The target is hydroxyacylglutathione hydrolase-like protein from Amniota, possibly a single domain of it.

Target sequence: MKVKVIPVLEDNYMYLLIEERSRDAVAVDAAVPKRLLDIVRREAVELRALLTTHHHWDHARGNEELARLCPGLRVFGADERIGGLTHPVTHGQELFGSIRVRCLRTPGHTSGHVCYFAWEDESPDAPALFSVPRL

Starting minibinder sequence: MPSPAQIILRLRGEVDGEKVDVKDLKKAIEKVLKRKGFKIERIFGENSTVLVLKLKSKSPARPEYAIEVLEEIIKEIKKLR

Computed backbone of the complex, before any changes:
């Protein structure tokens, strides 16, 4: 699994997880969907899912636009207030696909704020935990 | 068994609404990493408002351990001021 780190706005980030064999991709937070889709097109990948860490607008404000532009996109998150949410998740839940994901409550946060642990079963690439705590 | 785990971590240059020097955040993080068998693999962003790091375990690690390391980092940073 390859990870692209995408700086957006002044101090925020989006992440694109790429499974190179299938060309499937998973995004983590979509604050700037146009920028994300430009990269998806440039990388020639298929965006299958969006993982949302919490409901705050600087992480989730682009969710509904992205879902409209990508029919069939699955939008995951642990907070009902997350825009475009299609697949509610809870602590300990595993998501199956080309990229495997385990949902984990962010330490010191409510159940509506999660980290995502992502990996591929047969990849030499390191698994990754994505966390954006607010202290 | 798979490779060492990594943590992609974004922090703001403040704690409890009070600004902190991002260099002090990095030092606090490094103290925990040395104790927990992680290292800073890469810095994606470091300025007066944000610190974005890739942390990597020196040996294979389970997700639960990565969360424990994150918890220890948060505790150590809260000690700043």
């Amino acid at each position: 699994m390859k990870v692209k780190v995408i700086p957006v706005l002044e101090d925020n980030y989006m992440y694109l997880l790429i499974e190179e064999r299938s060309r499937d991709a998973v995004a983590v937070d979509a604050a700037v969907p146009k920028r994300l889709l430009d990269i998806v097109r440039r990388e020639a990948v298929e965006l299958r899912a969006l993982l949302t860490t919490h409901h705050h607008w600087d992480h989730a404000r682009g969710n509904e636009e992205l879902a409209r532009l990508c029919p069939g996109l699955r939008v995951f998150g642990a907070d009902e207030r997350i825009g475009g949410l299609t697949h509610p998740v809870t602590h300990g839940q595993e998501l199956f696909g080309s990229i495997r994901v385990r949902c984990l409550r962010t330490p010191g946060h409510t159940s509506g704020h999660v980290c995502y642990f992502a990996w591929e079963d047969e990849s030499p690439d390191a698994p990754a935990l994505f966390s954006v705590p607010r202290l | 068994m798979p490779s060492p785990a990594q943590i992609i971590l974004r922090l703001r240059g403040e704690v409890d609404g009070e600004k902190v020097d991002v260099k002090d955040l990095k030092k606090a993080i490094e103290k925990v990493l040395k104790r927990k068998g992680f290292k800073i693999e890469r810095i994606f962003g470091e300025n007066s408002t944000v610190l974005v790091l890739k942390l990597k375990s020196k040996s294979p690690a389970r997700p639960e351990y990565a969360i424990e390391v994150l918890e220890e980092i948060i505790k150590e940073i809260k000690k700043l001021r």

All structures and binding effects described here are computed predictions, not measurements.

## Mutant 1: positions 7, 8 and 71

Which direction does predicted affinity move when the starting binder, the first baseline, takes Ile7Arg, Ile8Val and Glu71Lys?

Downward. In the baseline's first strand, Ile7 rests on target Leu129 and Ile8 on target Tyr15 and Phe130, while Glu71 in its second helix meets target Pro107. The mutant cannot be placed reliably, so contacts do not reveal which change is responsible. The baseline stands.

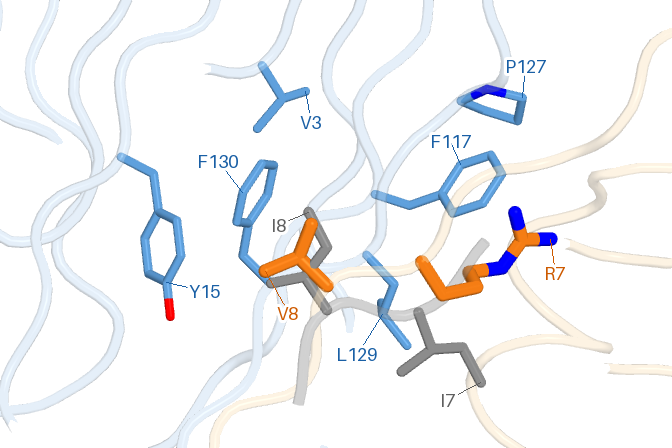
Binder changes Ile8Val and Ile7Arg, with old side chains gray, new ones orange, and target residues including Tyr15, Leu129 and Phe130 blue. Dashes in these pictures mark polar contacts in a single prediction; only those that persist from model to model count as bonds in the text.

## Mutant 2: position 7

For predicted binding, is Ile7Tyr an upgrade or a downgrade?

Neither; a sideways move. Tyrosine lies against target Leu129 as isoleucine does, suggesting that either bulky side chain can cover this nonpolar spot. Elsewhere, binder Gln6 loses its hydrogen bond to the backbone of target Ala126, and binder Ile67 leaves Leu129. The baseline keeps Ile7.

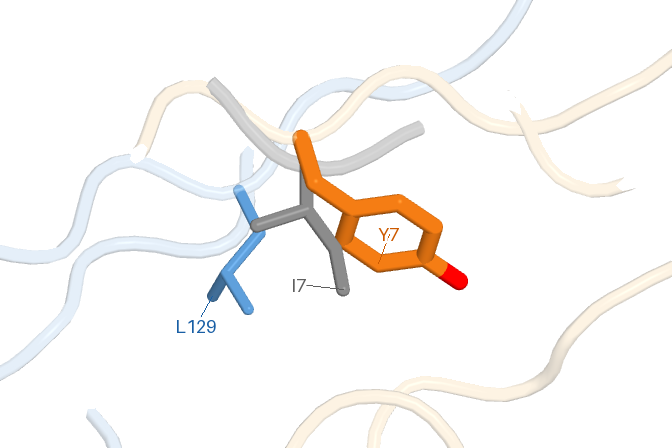
Binder change Ile7Tyr beside target Leu129.

## Mutant 3: position 78

How would binding be expected to shift if the binder took on Lys78Gln?

It would probably not shift. Lys78, in the second helix, leans on target Leu135, which glutamine only grazes. That contact appears to contribute little, and the change is not kept.

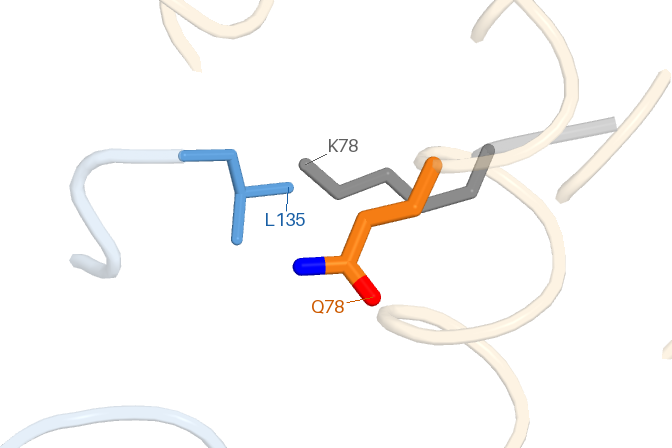
Binder change Lys78Gln beside target Leu135.

## Mutant 4: position 1

Which way does modelled affinity move with Met1Pro?

Upward. Met1, at the binder's tip, has no lasting contact, whereas proline settles against target Arg102 and Trp119. Binder Pro2, Pro4 and Ala5 also reach target Trp119, Phe117 and Ala126, respectively. The rigid ring may help seat this end on the aromatic patch, outweighing the loss of binder Gln6's hydrogen bond to Ala126 and binder Val52's contact with target Tyr13. Met1Pro joins the baseline.

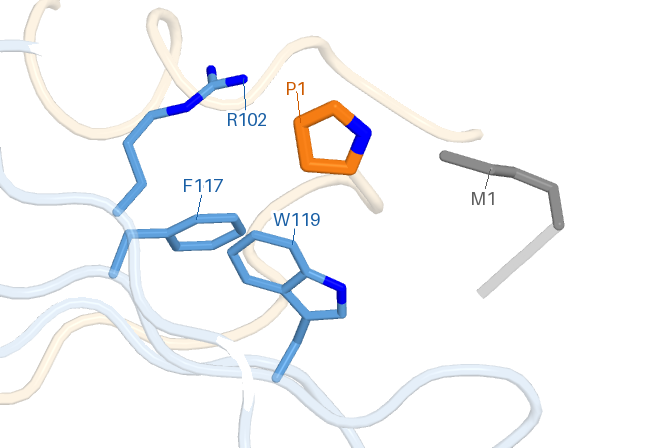
Met1Pro near target Arg102, Phe117 and Trp119, with the old binder overlaid on the new pose.

## Mutant 5: position 50

Is Val50Tyr a predicted upgrade or downgrade for binding?

A downgrade. Val50, in the binder's third strand, touches target Tyr13, and tyrosine adds target Asp11. The first strand gains contacts too, but binder Pro1 and Pro2 leave target Trp119, and binder Pro4 leaves target Phe117. The larger ring may nudge the binder off that aromatic patch. Val50 stays.

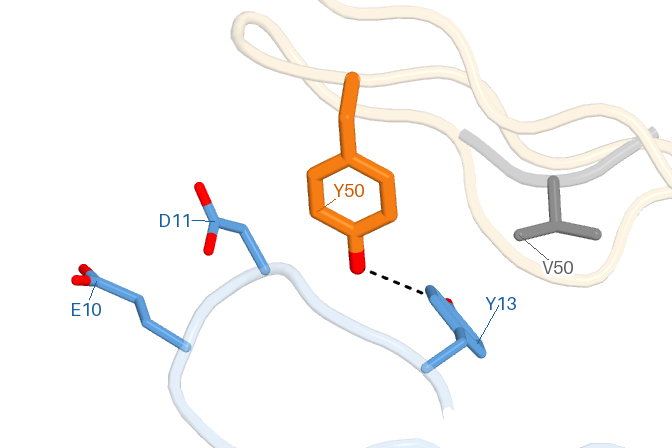
Val50Tyr near target Glu10, Asp11 and Tyr13, with the old binder overlaid on the new pose.

## Mutant 6: positions 7, 9 and 74

How would computed binding shift with Ile7Leu, Leu9Lys and Ile74Met?

It would likely weaken sharply. Baseline Ile7 covers target Leu129, while binder Leu9 and Ile74 share target Pro133, with Ile74 also reaching target Leu135. A lysine charge could be costly in this nonpolar cluster, but the mutant yields no trustworthy structure and no change is isolated. All are discarded.

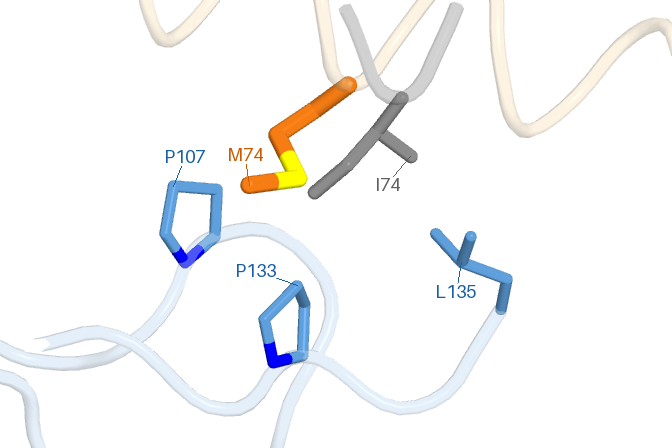
Ile74Met near target Pro107, Pro133 and Leu135, with the mutant overlaid on the baseline pose.

## Mutant 7: position 12

In which direction does Arg12Phe take predicted affinity?

Upward. In the baseline, first-strand Arg12 only brushes target Asp11. Phenylalanine instead lies against target Val132 and Arg134. A neutral ring plausibly suits both the valine and the arginine, without bringing a like charge near the latter. Arg12Phe is carried forward with Met1Pro.

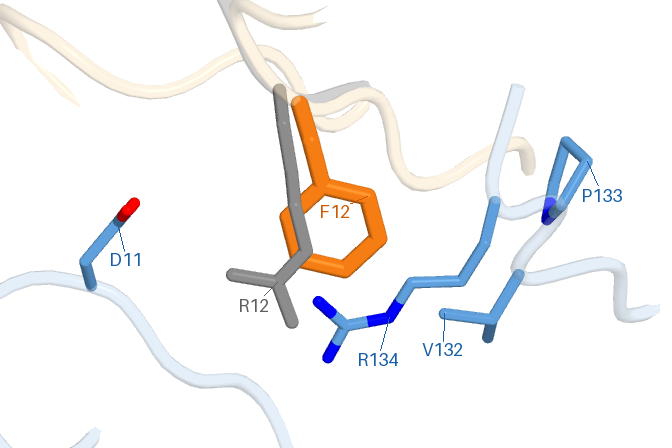
Binder change Arg12Phe among target Asp11, Val132, Pro133 and Arg134.

## Mutant 8: positions 10, 62 and 63

For modelled binding, do Arg10Asn, Arg62Trp and Pro63His make an upgrade or a downgrade?

A large downgrade. Baseline Arg10 hydrogen-bonds to target Asn12 and the backbone of target Asp11. Binder Pro63 sits on target Phe117, and the preceding loop residue, Arg62, has no stable partner. The mutant's placement is too uncertain to show which interactions survive, and the baseline is unchanged.

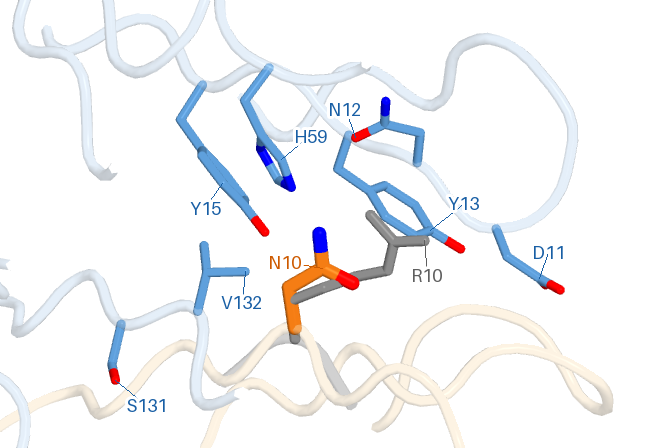
Binder change Arg10Asn near target Asp11, Asn12, Tyr13 and Val132.

## Mutant 9: position 5

How would predicted binding respond to Ala5Gly?

It would likely weaken. Binder Ala5 skims target Pro127, and glycine skims both that residue and target Ala126, so the contacts do not explain the result. Glycine's flexibility may loosen the start of the strand. Ala5 remains.

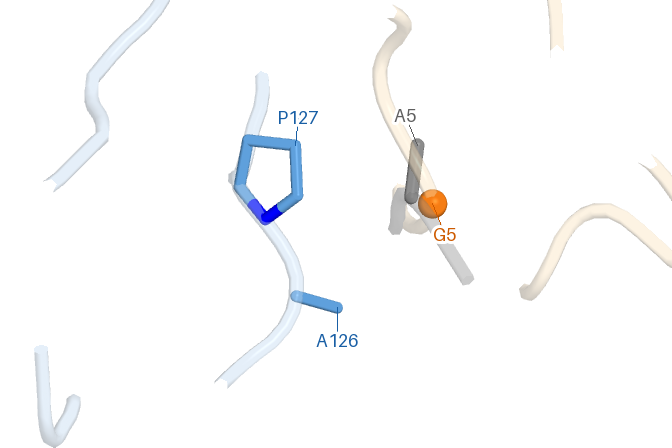
Binder change Ala5Gly beside target Ala126 and Pro127.

## Mutant 10: position 10

Where does computed affinity go with Arg10Leu?

Steeply downward. Leucine preserves the backbone pairing with target Ser131 and the contact with target Val132. It gives up arginine's hydrogen bonds to target Asp11 and Asn12 and its contact with target Tyr13, while binder Phe12 leaves target Arg134. A shorter, nonpolar side chain seems poorly matched to this polar edge. Arg10 stays.

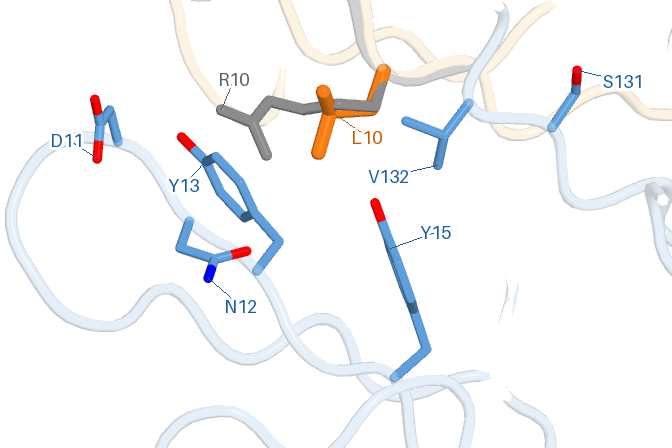
Binder change Arg10Leu near target Asp11, Asn12, Tyr13 and Val132.

## Mutant 11: position 71

Is Glu71Phe expected to upgrade or downgrade binding?

A large downgrade. Both side chains touch target Pro107, so the ring finds no new partner. Binder Phe12, Ile67 and Leu70 lose target Arg134, Cys115 and Pro107, respectively, despite gains such as Leu70 meeting target Ser131. The added bulk may disturb how the second helix sits. The change is dropped.

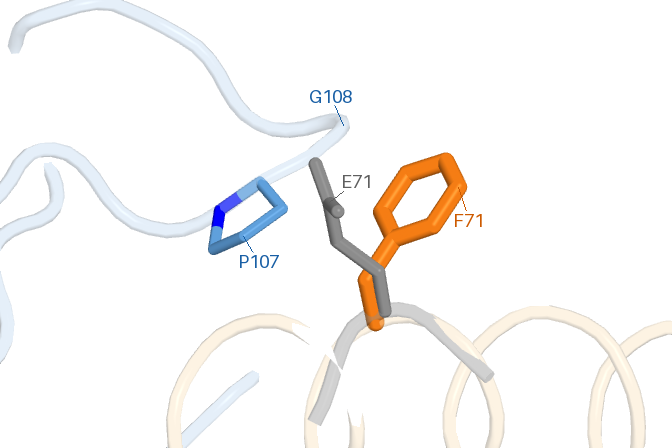
Binder change Glu71Phe beside target Pro107 and Gly108.

## Mutant 12: position 10

How would modelled binding shift if the binder took on Arg10Phe?

It would likely weaken. The ring contacts target Asn12, Tyr13 and Val132, and the backbone still pairs with target Ser131, but arginine's side-chain hydrogen bonds disappear. Retaining Tyr13 may explain why phenylalanine costs less than leucine. The baseline keeps Arg10.

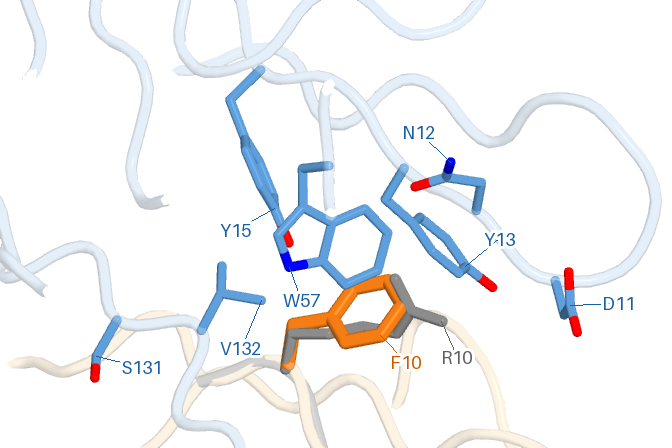
Binder change Arg10Phe near target Asn12, Tyr13, Ser131 and Val132.

## Mutant 13: positions 13, 52 and 70

Which direction does predicted affinity move with Gly13Ile, Val52Leu and Leu70Glu?

Strongly upward. Binder Gly13 and Val52 have no consistent contacts, whereas the larger Ile13 and Leu52 reach target Leu135 and Tyr13, respectively. Binder Leu70 rests on target Pro107, while Glu70 hydrogen-bonds to target His109 and Ser131 and touches target Pro133. Its carboxylate can accept hydrogen bonds that leucine's side chain cannot.

The binder also moves, with its first strand slipping two residues along the target. Binder Ile8 takes over Gln6's backbone pairing with target Pro127 and Leu129, and binder Arg10 now faces target Val3, Tyr15 and Phe130. No single change can be credited, and all three enter the baseline.

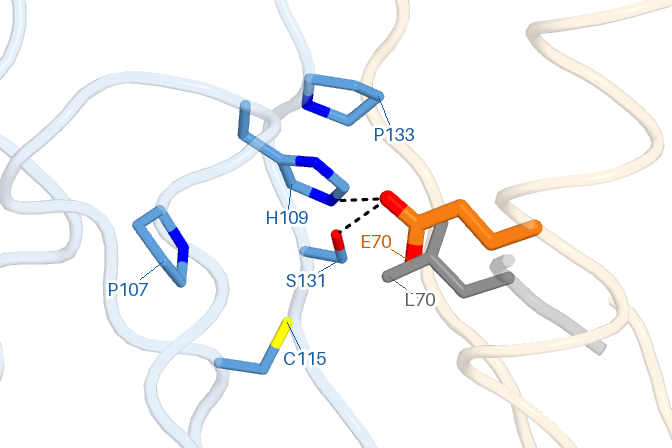
Binder change Leu70Glu among target Pro107, His109, Ser131 and Pro133.

## Mutant 14: position 74

For computed binding, is Ile74Tyr an upgrade or a downgrade?

A large downgrade. From the second helix, Ile74 spans target Pro133 and Leu135, but tyrosine holds only Pro133. The binder repositions, with its Ile7 losing target Pro127 and its Phe12 losing target Asn12 and His59. The long ring probably fits poorly where compact isoleucine sits. Ile74 is retained.

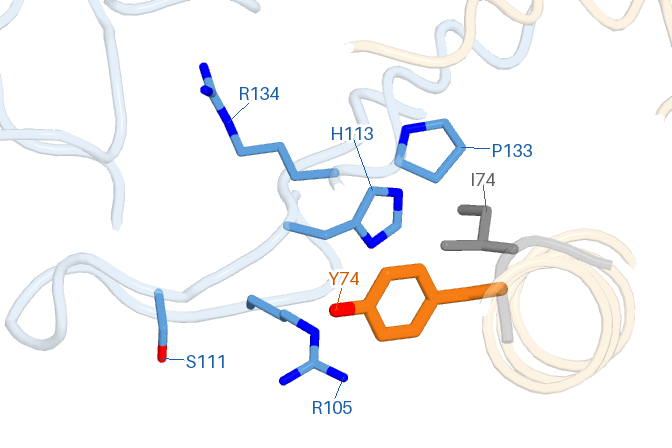
Ile74Tyr near target His113, Pro133 and Arg134, with the old binder overlaid on the new pose.

## Mutant 15: position 10

How would binding be predicted to shift with Arg10Gly?

It would probably not shift. Glycine keeps the backbone bonds to target Leu129 and Ser131 but loses contact with target Val3, Tyr15 and Phe130. Binder Glu14 gains target Val132, and binder Arg81 hydrogen-bonds to the backbone of target Leu135. Since the strand slipped, Arg10 has lacked its earlier side-chain hydrogen bonds, which may be why it is now dispensable. The change is not adopted.

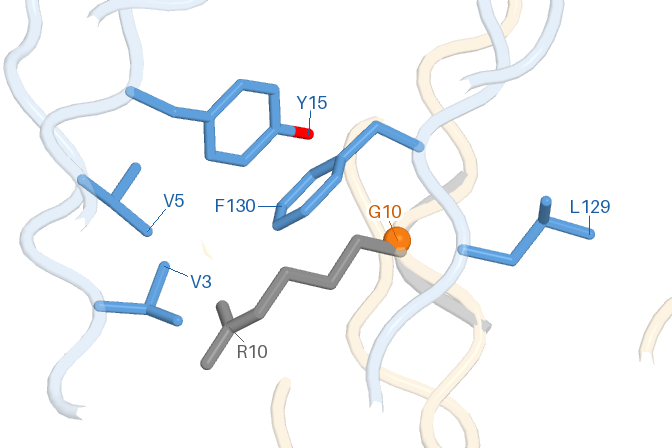
Binder change Arg10Gly near target Val3, Tyr15 and Phe130.

## Mutant 16: position 63

Which way does Pro63Phe send modelled affinity?

Downward. Pro63, early in the binder's second helix, nestles against target Leu104 and Phe117, while phenylalanine meets only Phe117. Binder Ile13 and Glu70 gain contacts, but binder Pro2, Ile7 and Phe12 lose target Phe117, Pro127 and Asn12, respectively. Compact proline likely suits both this space and the start of a helix, and it stays.

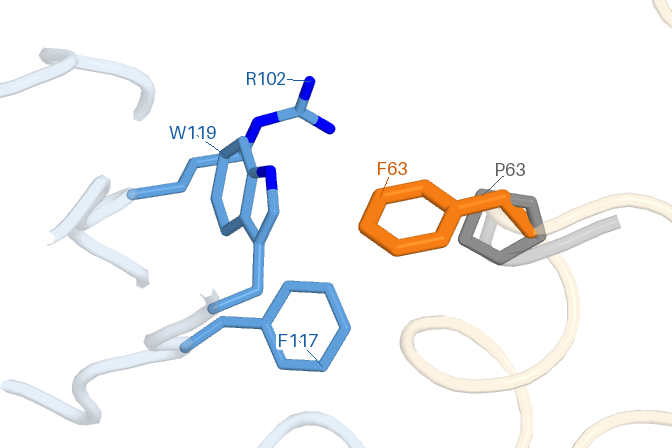
Pro63Phe near target Arg102, Phe117 and Trp119, with the old binder overlaid on the new pose.

## Mutant 17: positions 11, 50 and 81

Are Leu11Trp, Val50Ala and Arg81Phe together an upgrade or a downgrade for predicted binding?

A large downgrade. In the baseline, Leu11 covers target Pro133, Val50 touches target Asp11, and Arg81 just reaches target Leu135. Tryptophan might crowd Pro133, but without a dependable model of the complex the cause remains open. None of the changes is kept.

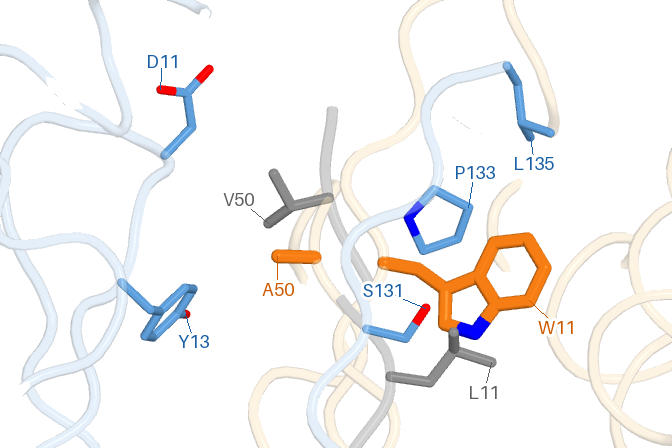
Leu11Trp and Val50Ala near target Asp11, Tyr13 and Pro133, with the mutant overlaid on the baseline pose.

## Mutant 18: position 10

How would computed binding shift if the binder took on Arg10Tyr?

It would probably strengthen. Tyrosine keeps arginine's backbone bonds and its contacts with target Val3, Tyr15 and Phe130, and adds target Val5 and Ala128. An aromatic ring plausibly suits this largely nonpolar surface better than a charged group does. Binder Glu14 also gains target Val132, and the backbone of binder Phe44 hydrogen-bonds to target Tyr13. Arg10Tyr joins the baseline.

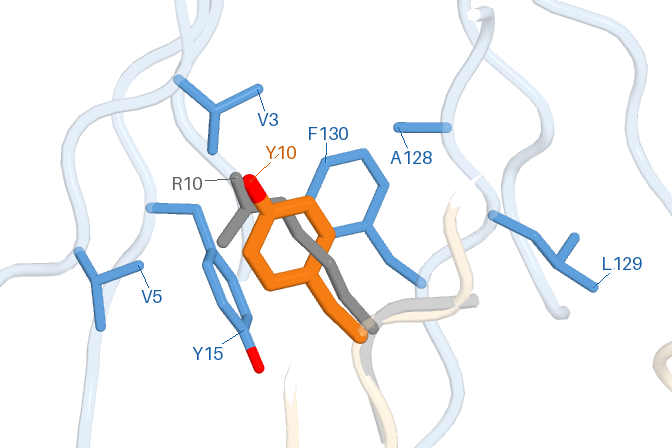
Binder change Arg10Tyr among target Val3, Val5, Tyr15, Ala128 and Phe130.

## What the predictions favor

The best design carries Met1Pro, Arg10Tyr, Arg12Phe, Gly13Ile, Val52Leu and Leu70Glu. It is predicted to bind far better than the starting design, with a confidently modelled interface.

Final sequence: PPSPAQIILYLFIEVDGEKVDVKDLKKAIEKVLKRKGFKIERIFGENSTVLLLKLKSKSPARPEYAIEVEEEIIKEIKKLR

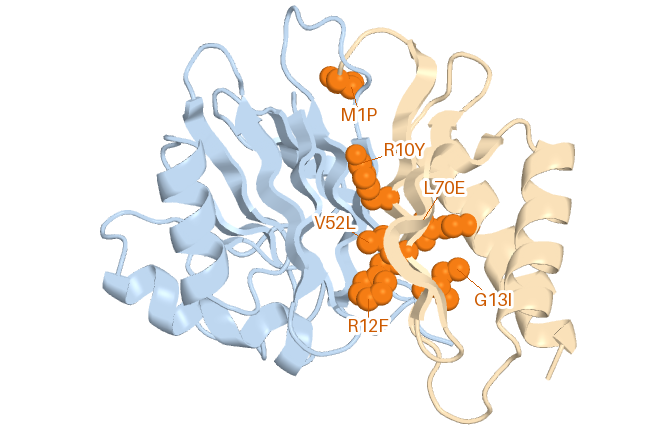
The final complex, with the target pale blue, the binder pale orange, and side chains that differ from the start as orange spheres.

The predictions favor a binder strand whose backbone, at positions 8, 10, 12 and 14 and on into loop position 16, pairs with the target from Pro127 to Leu135. In this alignment, binder Tyr10 covers the nonpolar surface around target Tyr15 and Phe130, and binder Phe12 meets target Tyr13, His59 and Val132. Aliphatic side chains at binder positions 7, 9, 11 and 13 line the strand's other face. Preferences depend on alignment: position 10 favors hydrogen-bonding arginine before the strand slips and tyrosine afterward.

Around the strand, the favored binder has a proline-rich tip near target Phe117 and Trp119, Leu52 against target Tyr13, and compact nonpolar residues at helix positions 63, 67 and 74. Its acidic side chains have specific partners: Glu70 bonds to target His109 and Ser131, Glu64 to target Arg102, and Asp16 to target Arg134.

The predictions disfavor the aromatic replacements tried at binder positions 50, 63, 71 and 74, as well as glycine at position 5. Added bulk appears to help where it reaches uncovered target surface while leaving the rest of the interface well seated.